# Reshaping a minibinder for a probable molybdenum cofactor guanylyltransferase

Our target was a probable molybdenum cofactor guanylyltransferase from Bacillaceae.

Target sequence: MKKFYLEDCSVRATMMKKVKGSFYMNKSKITGILLAGGESRRFGSPKAFAKLHHKFFYEYAVEALKGNVRKLVIVSHPALVEQFQNQTSVEVIQDLPEYKGNGPLAGMFTAMQKEPSDWYVVLPCDTPFVTDELVKQLITYTNDQNIDAIVPVINDRQQPLIAVYHGRVAMRIEELLNVQQFKMSHLLDACSVKFVTNQELHLQGMEFENINDKTEYQKLL

Starting binder sequence: MSLTGRTVEERAEARVAEYESEGDLEKLEEWADVLRVMMAAARDRGNDERYEVLESLLERARARLAQ

Co-folded model of the target and the binder:
């Protein structure tokens, strides 16, 4: 038995004998999934490549994930794959053919099949205010092997696309996709979920804000 | 679950009852599909009590759908 398993894994996951090394060793089993497959009808253009303060929206999500995960994949709309591949070295994938166009569950399942891991951090590309510290806070709950998901609840709204999932949920996702049930709420119904509330998170205020249309976007410029 | 004060079983039953009372057979059929996934999850976790409650709800939903 390795030494750090002699004590509660949750305590060890935040600290190891090598200063910050414990986080990096534990994150070696964590993959980041950036979901960039959504439609942008109200925004009028691909949100992933809109800019805020000289960075693309997707770059903010990559920054939030990069230091917290061992591997990162972008699940892209087919029309954006080439543009991502020209802009970043992060691996870019599309939905599996049999689940194409079936929302975030399809993208998550595809990433889980491509990159097997113990845990997955999921982010969309339309929440540029999510920080690496928020992601780190959510990851601290992965020490509990009895839960399938860590999902924030902010102002009484569940945030299943800014969340952490155990790899075992891939089976539930596949089962839902096969019966054509695509709602994230149905995935959570089939999972043991740790909901993380405002009181448990150390929020600055805007981390969960998304940018859905050009009017909201212009207000930030 | 715990944020609403209702168990998984209680919420699942409430959905069945809601769709039955509304006569919404399309949503009841959708919910029956979700109940099957929830039952598979309960079995995989060894939660026999939850499995049996969900199975009873599924049988109830299917009986209504078969009318």
């Amino acid at each position: 038995m390795k030494k750090f398993y002699l004590e509660d894994c949750s305590v060890r996951a935040t600290m190891m004998k090598k200063v910050k090394g414990s986080f990096y060793m534990n994150k070696s089993k964590i993959t980041g999934i950036l979901l960039a497959g959504g439609e942008s009808r109200r925004f009028g253009s691909p949100k992933a490549f809109a800019k805020l303060h000289h960075k693309f929206f997707y770059e903010y999500a990559v920054e939030a994930l990069k230091g917290n995960v061992r591997k990162l994949v972008i699940v892209s709309h087919p029309a954006l794959v080439e543009q991502f591949q020209n802009q970043t070295s992060v691996e870019v994938i599309q939905d599996l053919p049999e689940y194409k166009g079936n929302g975030p569950l399809a993208g998550m399942f595809t990433a889980m099949q491509k990159e097997p891991s113990d845990w997955y951090v999921v982010l969309p590309c339309d929440t540029p205010f999510v920080t690496d510290e928020l992601v780190k806070q959510l990851i601290t709950y992965t020490n509990d092997q009895n839960i399938d998901a860590i999902v924030p609840v902010i102002n009484d709204r569940q945030q299943p696309l800014i969340a952490v999932y155990h790899g075992r949920v891939a089976m539930r996702i596949e089962e839902l996709l096969n019966v054509q049930q695509f709602k994230m709420s149905h995935l959570l119904d089939a999972c043991s979920v740790k909901f993380v509330t405002n009181q448990e998170l150390h929020l600055q205020g805007m981390e969960f804000e998304n940018i859905n249309d050009k009017t909201e976007y212009q207000k930030l410029l | 679950m715990s944020l609403t004060g209702r168990t998984v079983e209680e919420r699942a039953e409430a959905r069945v009852a809601e769709y039955e009372s509304e006569g919404d057979l399309e949503k009841l059929e959708e919910w029956a599909d979700v109940l099957r996934v929830m039952m598979a999850a309960a079995r995989d976790r060894g939660n026999d009590e939850r499995y049996e409650v969900l199975e009873s709800l599924l049988e109830r939903a299917r009986a209504r759908l078969a009318q």

Every structure and outcome I will describe is a computed prediction, untested by experiment.

## Trial 1: W31S/A41E

Let's begin with W31S/A41E, two replacements in the binder's second helix. W31 rested against the target's H186 and D189, and A41 against its R172.

The predicted verdict was a large setback, with no reliable bound arrangement. Serine may have given up useful aromatic surface, or glutamate may have crowded the interface. The starting design remained the template, meaning the best design so far.

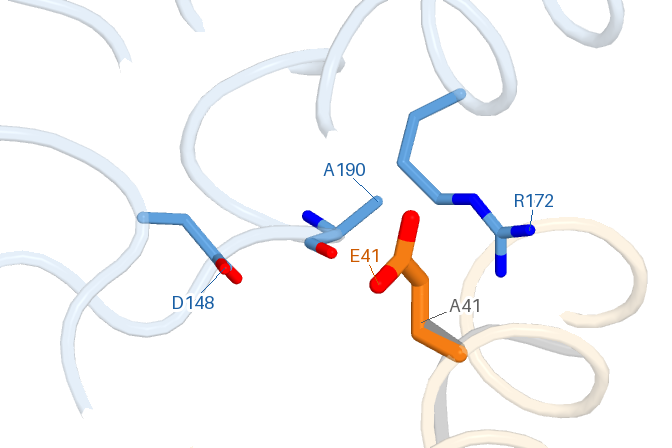
A41E overlaid on the earlier pose, with the old side chain gray, the new one orange, and target residues D148, R172 and A190 blue. Only one of the repeated predictions is pictured each time, with dashes for its possible hydrogen bonds; a bond that most other predictions lack is treated as absent in the text.

## Trial 2: M38A

M38A shortened a second-helix methionine that lay against the target's D189 and A190.

With M38A, the modelled complex seemed more tightly bound, and this became the template. Alanine touched only A190, and the binder shifted. Its R11 gained hydrogen bonds to the target backbone at L188 and C191, and its V37 reached target R172, although W31 lost target H186. The smaller side chain probably let the helices settle into a better fit, so notice how far one replacement can reach.

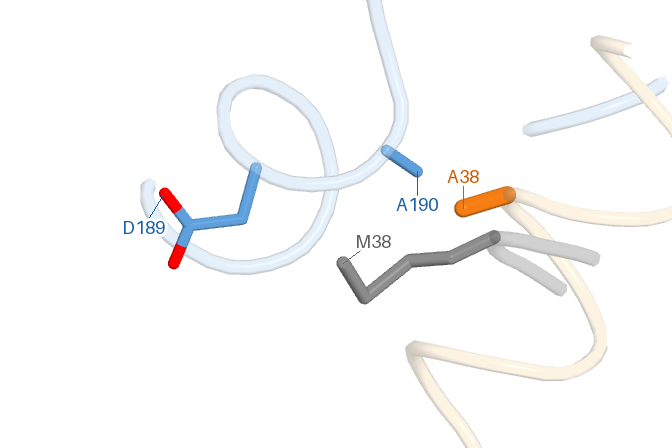
M38A beside target D189 and A190.

## Trial 3: T4F/D44A

Next came T4F/D44A. The binder's loop residue T4 touched target F195, while D44, on the second helix, formed a salt bridge with target R172.

In simulations, this variant bound far less favorably than the template, and its placement became uncertain. Alanine cannot pair with a positive charge, a plausible cause, but the bulky phenylalanine could also have contributed.

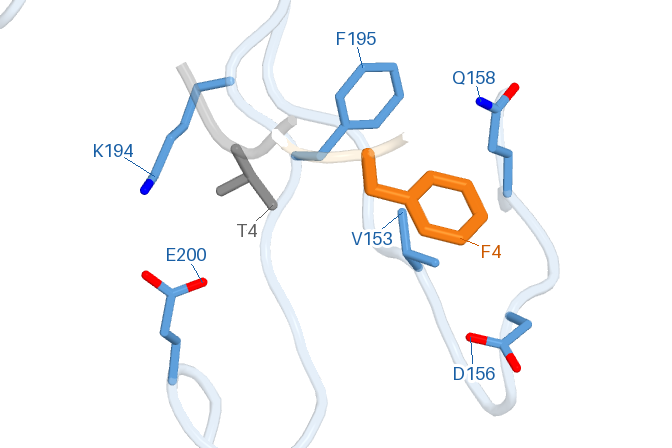
T4F on the earlier pose, with target V153, D156, Q158 and F195.

## Trial 4: W31Y/R45L

W31Y/R45L changed two second-helix positions. W31 touched target D189. R45 made a salt bridge with target D148 and a hydrogen bond to the backbone of Q145, while pressing against the target's like-charged R168.

Swapping in this pair gave a stronger predicted binder, our new template. Y31 kept the packing on D189 and added a hydrogen bond to it, while L45 made no lasting target contact. The gain could reflect tyrosine's hydroxyl, relief of repulsion from R168, or both.

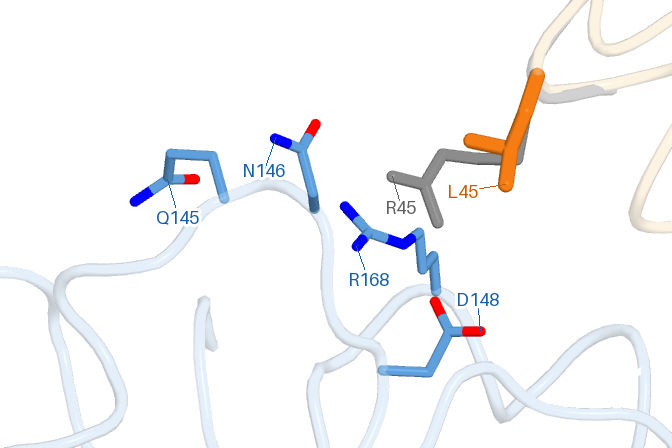
R45L beside target Q145, N146, D148 and R168.

## Trial 5: A38V/A41F

Now consider A38V/A41F, which enlarged two second-helix alanines. A38 sat against target A190, and A41 against target R172.

The computed result was a major setback, leaving no dependable binding geometry. Alanine lets a helix approach closely, so I suspect that one or both larger side chains held it away.

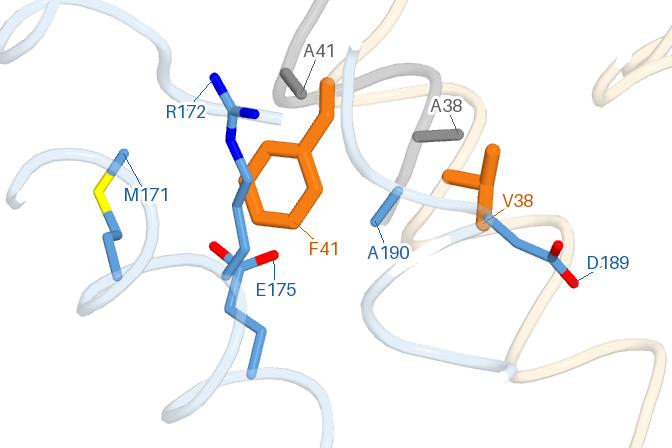
A38V/A41F beside target M171, R172, E175, D189 and A190.

## Trial 6: T4F/D44A

T4F/D44A returned, now on the template carrying Y31 and L45. Binder T4 still touched target F195, and D44 still paired with target R172.

With this pair, the predicted complex seemed much more loosely bound and had no clear arrangement. The intervening replacements apparently could not offset a missing salt bridge, a bulkier loop, or their combination.

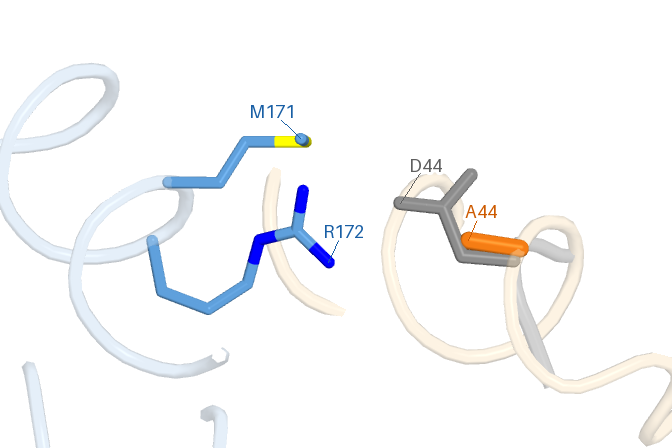
D44A on the earlier pose, with target M171 and R172.

## Trial 7: R15K/A38E

R15K/A38E involved two binder helices. On the first, R15 formed a salt bridge with target D189; on the second, A38 touched target A190.

The simulated variant bound much less favorably than the template, with no trustworthy contacts to inspect. Lysine kept the charge but lacked arginine's reach and forked tip, while glutamate would have put an acid near D189. Either might have disturbed that patch.

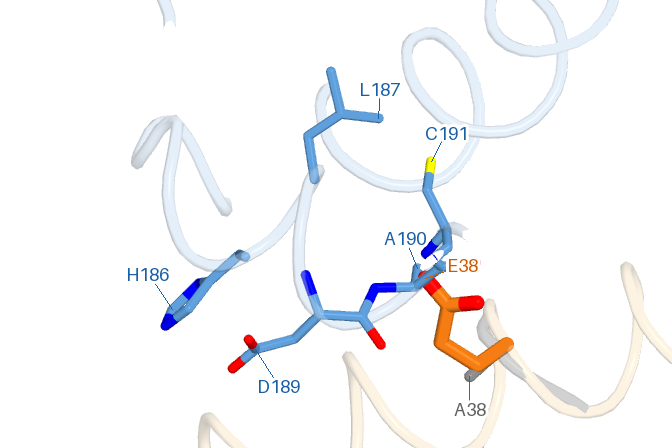
A38E on the earlier pose, with target H186, D189 and A190.

## Trial 8: R15V/E30D

In R15V/E30D, valine replaced the binder arginine paired with target D189, and aspartate replaced a second-helix glutamate that only grazed the target's Q181, K183 and H186.

With these swapped in, the binder ended up far weaker in the prediction and could not be placed reliably. Losing the salt bridge seemed the likelier cause, though E30D was never tried alone.

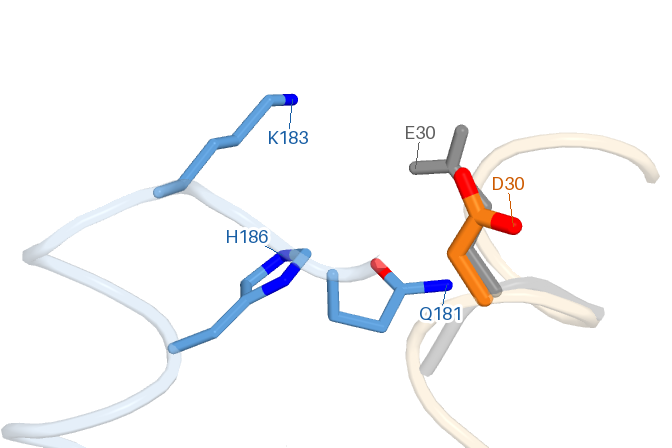
E30D on the earlier pose, with target Q181, K183 and H186.

## Trial 9: V37P

V37P took us to the middle of the binder's second helix, where valine nestled among target R172, E175, L176 and A190.

In short, the prediction was a severe setback, without a convincing bound position. Proline lacks the backbone hydrogen that helices use for bonding, so it probably distorted the helix as well as changing the packing.

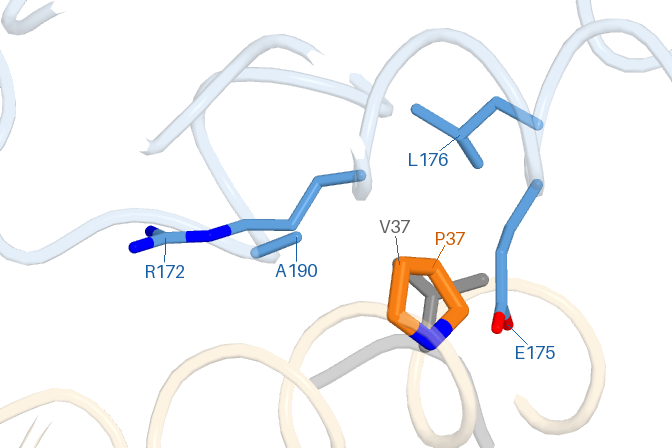
V37P beside target R172, E175, L176 and A190.

## Trial 10: D44F

What about D44F alone? It put an aromatic ring in place of the binder aspartate that paired with target R172.

With D44F, the computed complex seemed far more loosely bound, and its geometry was unresolved. A ring can stack against arginine, but here it apparently could not substitute for a compact negative charge.

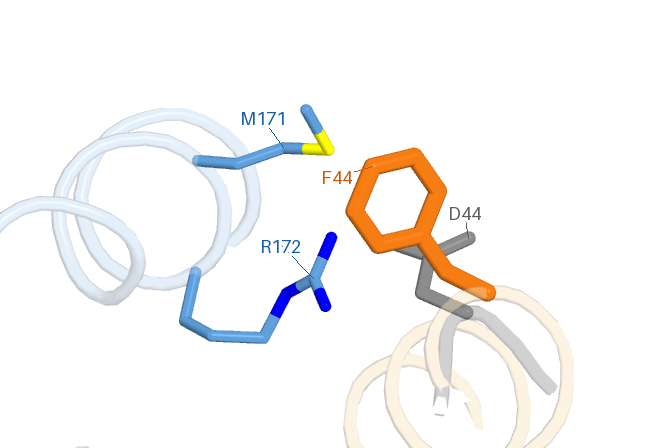
D44F on the earlier pose, with target M171 and R172.

## Trial 11: A41I/R50Q

A41I/R50Q changed the binder alanine lying against target R172, along with a third-helix arginine that hydrogen-bonded to target S192.

In simulations with the target, this variant bound far less favorably than the template and found no well-defined position. Branched isoleucine may have been too bulky, or the shorter glutamine may have fallen short of S192.

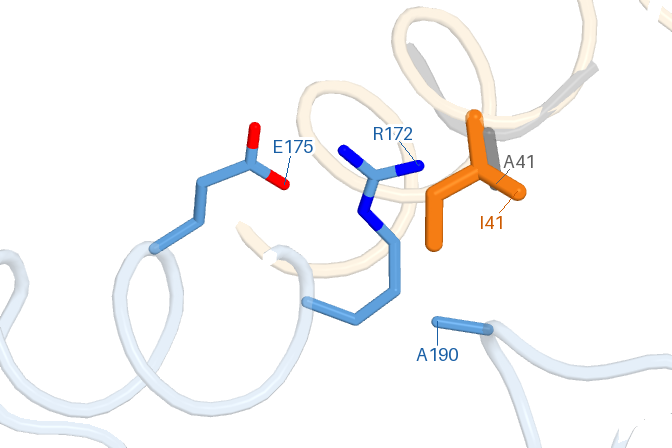
A41I on the earlier pose, with target R172, E175 and A190.

## Trial 12: T4R/L45R

T4R/L45R put two arginines into the binder. In the loop, T4 touched target F195; on the second helix, L45 had no steady partner.

Swap these in, and the predicted result was a stronger binder, which became the template. R4 lay against target V153 and formed a salt bridge with D156. R45 recovered its links to target D148 and the Q145 backbone, along with its contact with like-charged R168. Reaching two target acids plausibly helped. Remember, though, that R45 had now been both removed and restored in favorable pairs, so its own contribution remained unclear.

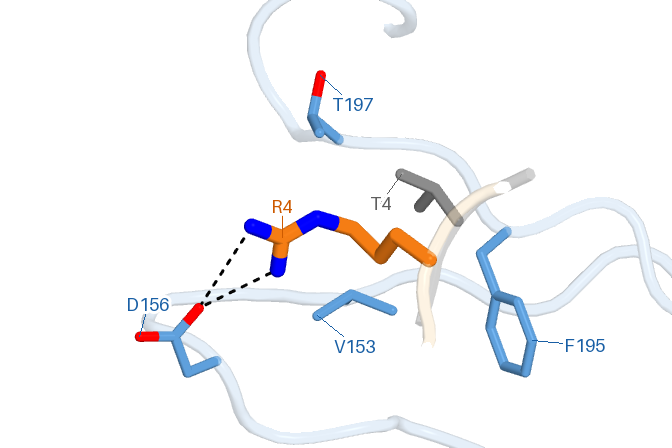
T4R beside target V153, D156, F195 and T197.

## Trial 13: R15Q

R15Q exchanged the first-helix arginine paired with target D189 for a neutral, polar residue.

The modelled outcome was a large setback, with no credible docking arrangement. Because this replacement came alone, it suggested that polarity was insufficient here, and that arginine's charge, reach or both mattered.

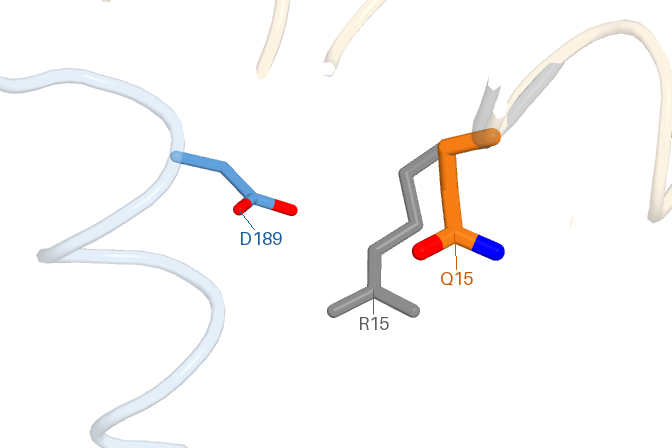
R15Q on the earlier pose, with target D189.

## Trial 14: V37R

V37R put a long, positive side chain where the binder's valine touched target R172, E175, L176 and A190.

With V37R, the predicted complex seemed much looser, and the binder's location was uncertain. Although E175 offered an opposite charge, arginine probably fitted this snug site poorly and may have been repelled by R172.

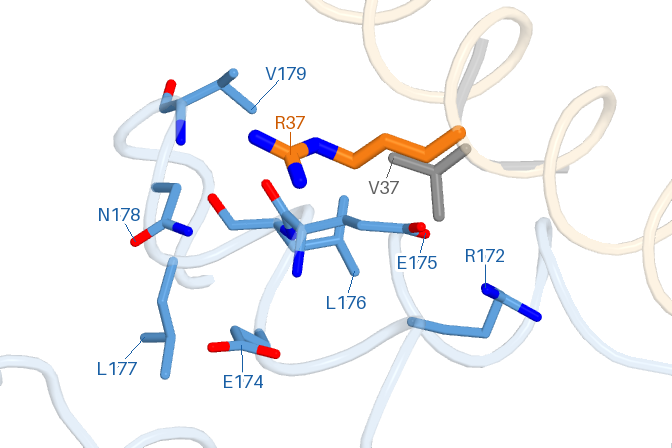
V37R on the earlier pose, with target R172, E175, L176 and V179.

## Trial 15: E30H/A41E

E30H/A41E altered the second helix, where E30 brushed target Q181, K183 and H186, and A41 met target R172.

When simulated, the variant bound much less favorably than the template, without a reliable interface. Glutamate at 41 had now featured in two unfavorable pairs, hinting that room mattered more than a possible salt bridge to R172, though neither pair isolated it.

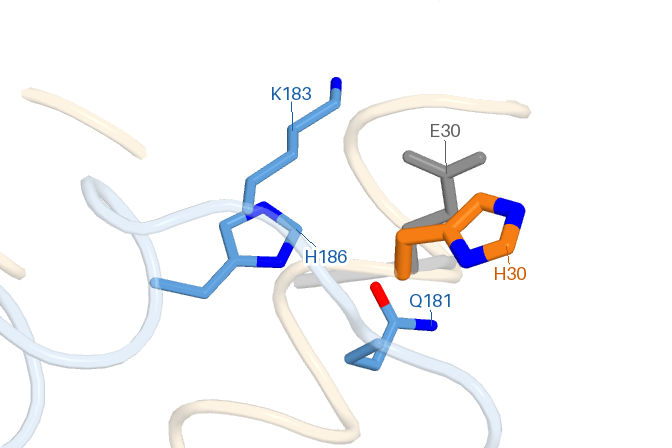
E30H on the earlier pose, with target Q181, K183 and H186.

## Trial 16: V8L/A40K

V8L/A40K enlarged two binder residues at the interface's margin. First-helix V8 skimmed target D189, C191 and S192, and second-helix A40 lightly touched target R172 and E175.

This swap left a far weaker predicted binder with no settled placement. Such faint contacts did not explain so large a loss; crowding by leucine or repulsion between lysine and R172 were only possibilities.

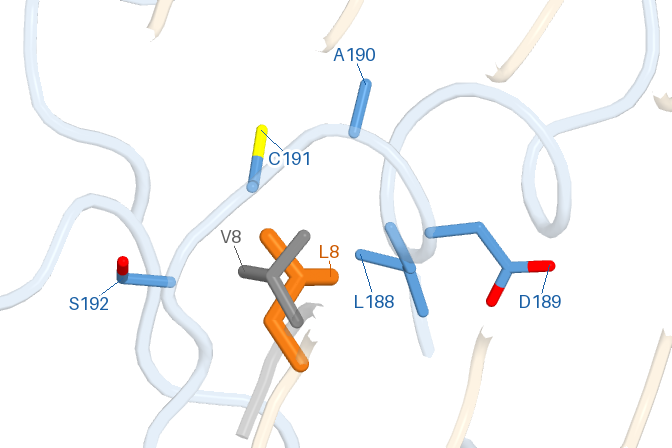
V8L on the earlier pose, with target D189, C191 and S192.

## Trial 17: R4L/A41D

R4L/A41D replaced the loop arginine that engaged target V153 and D156, and the binder alanine against target R172.

The computed verdict was a steep setback, with the bound structure left in doubt. Leucine could not keep the salt bridge, and aspartate, a poorer helix former than alanine, may also have fitted badly.

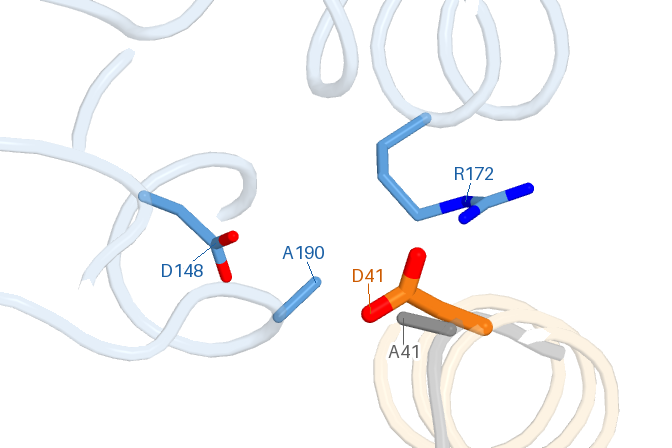
A41D on the earlier pose, with target D148, R172 and A190.

## Trial 18: V34L

V34L added one carbon to the second-helix side chain resting on target H186.

With V34L, the modelled complex seemed far more loosely bound and lacked a dependable arrangement. Both residues are hydrophobic, so I would infer that leucine's extra length or different branching spoiled a close fit.

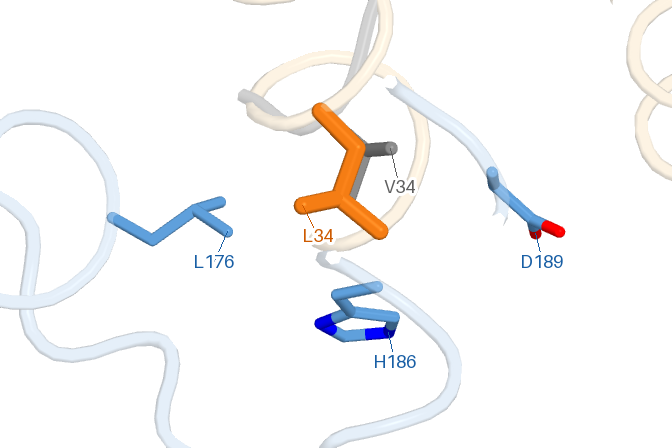
V34L on the earlier pose, with target L176, H186 and D189.

## What this target wants from a binder

The best design came from trial 12 and carried T4R/W31Y/M38A relative to the start. It was predicted to bind far better than the starting design, with a confidently modelled interface.

Final binder sequence: MSLRGRTVEERAEARVAEYESEGDLEKLEEYADVLRVAMAAARDRGNDERYEVLESLLERARARLAQ

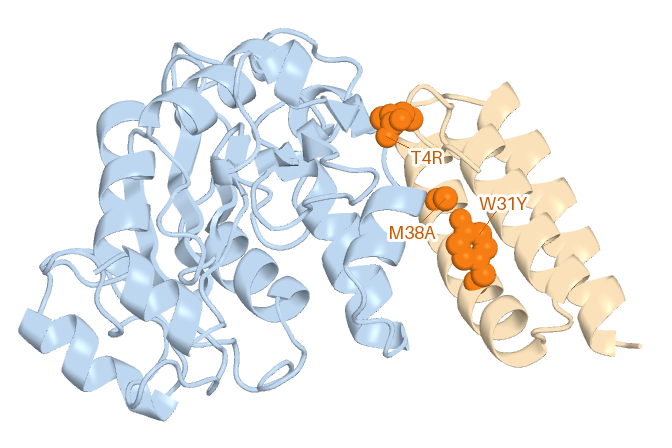
The whole final complex, with the target pale blue, the binder pale orange, and side chains differing from the start as orange spheres.

So what did the predictions favor? At the center, they favored compact binder side chains: V34 against target H186, V37 against the patch around L176, A38 against A190 and probably A41 against R172.

Around that center, they favored matching charges, most clearly binder R15 with target D189 and binder D44 with target R172. The binder's R4, Y31 and R45 bonded to target D156, D189 and D148, respectively, although their benefits were never isolated. Further hydrogen bonds joined binder R11 to the target backbone, D33 to target Q181 and R50 to target S192.

The predictions argued against leucine at binder position 34, proline or arginine at 37, and removing the charge at 15 or 44. Every variant that enlarged A41 also fared badly, though always with a second replacement. The favored binder kept its central face small and nonpolar, with charged and polar residues reaching out around it.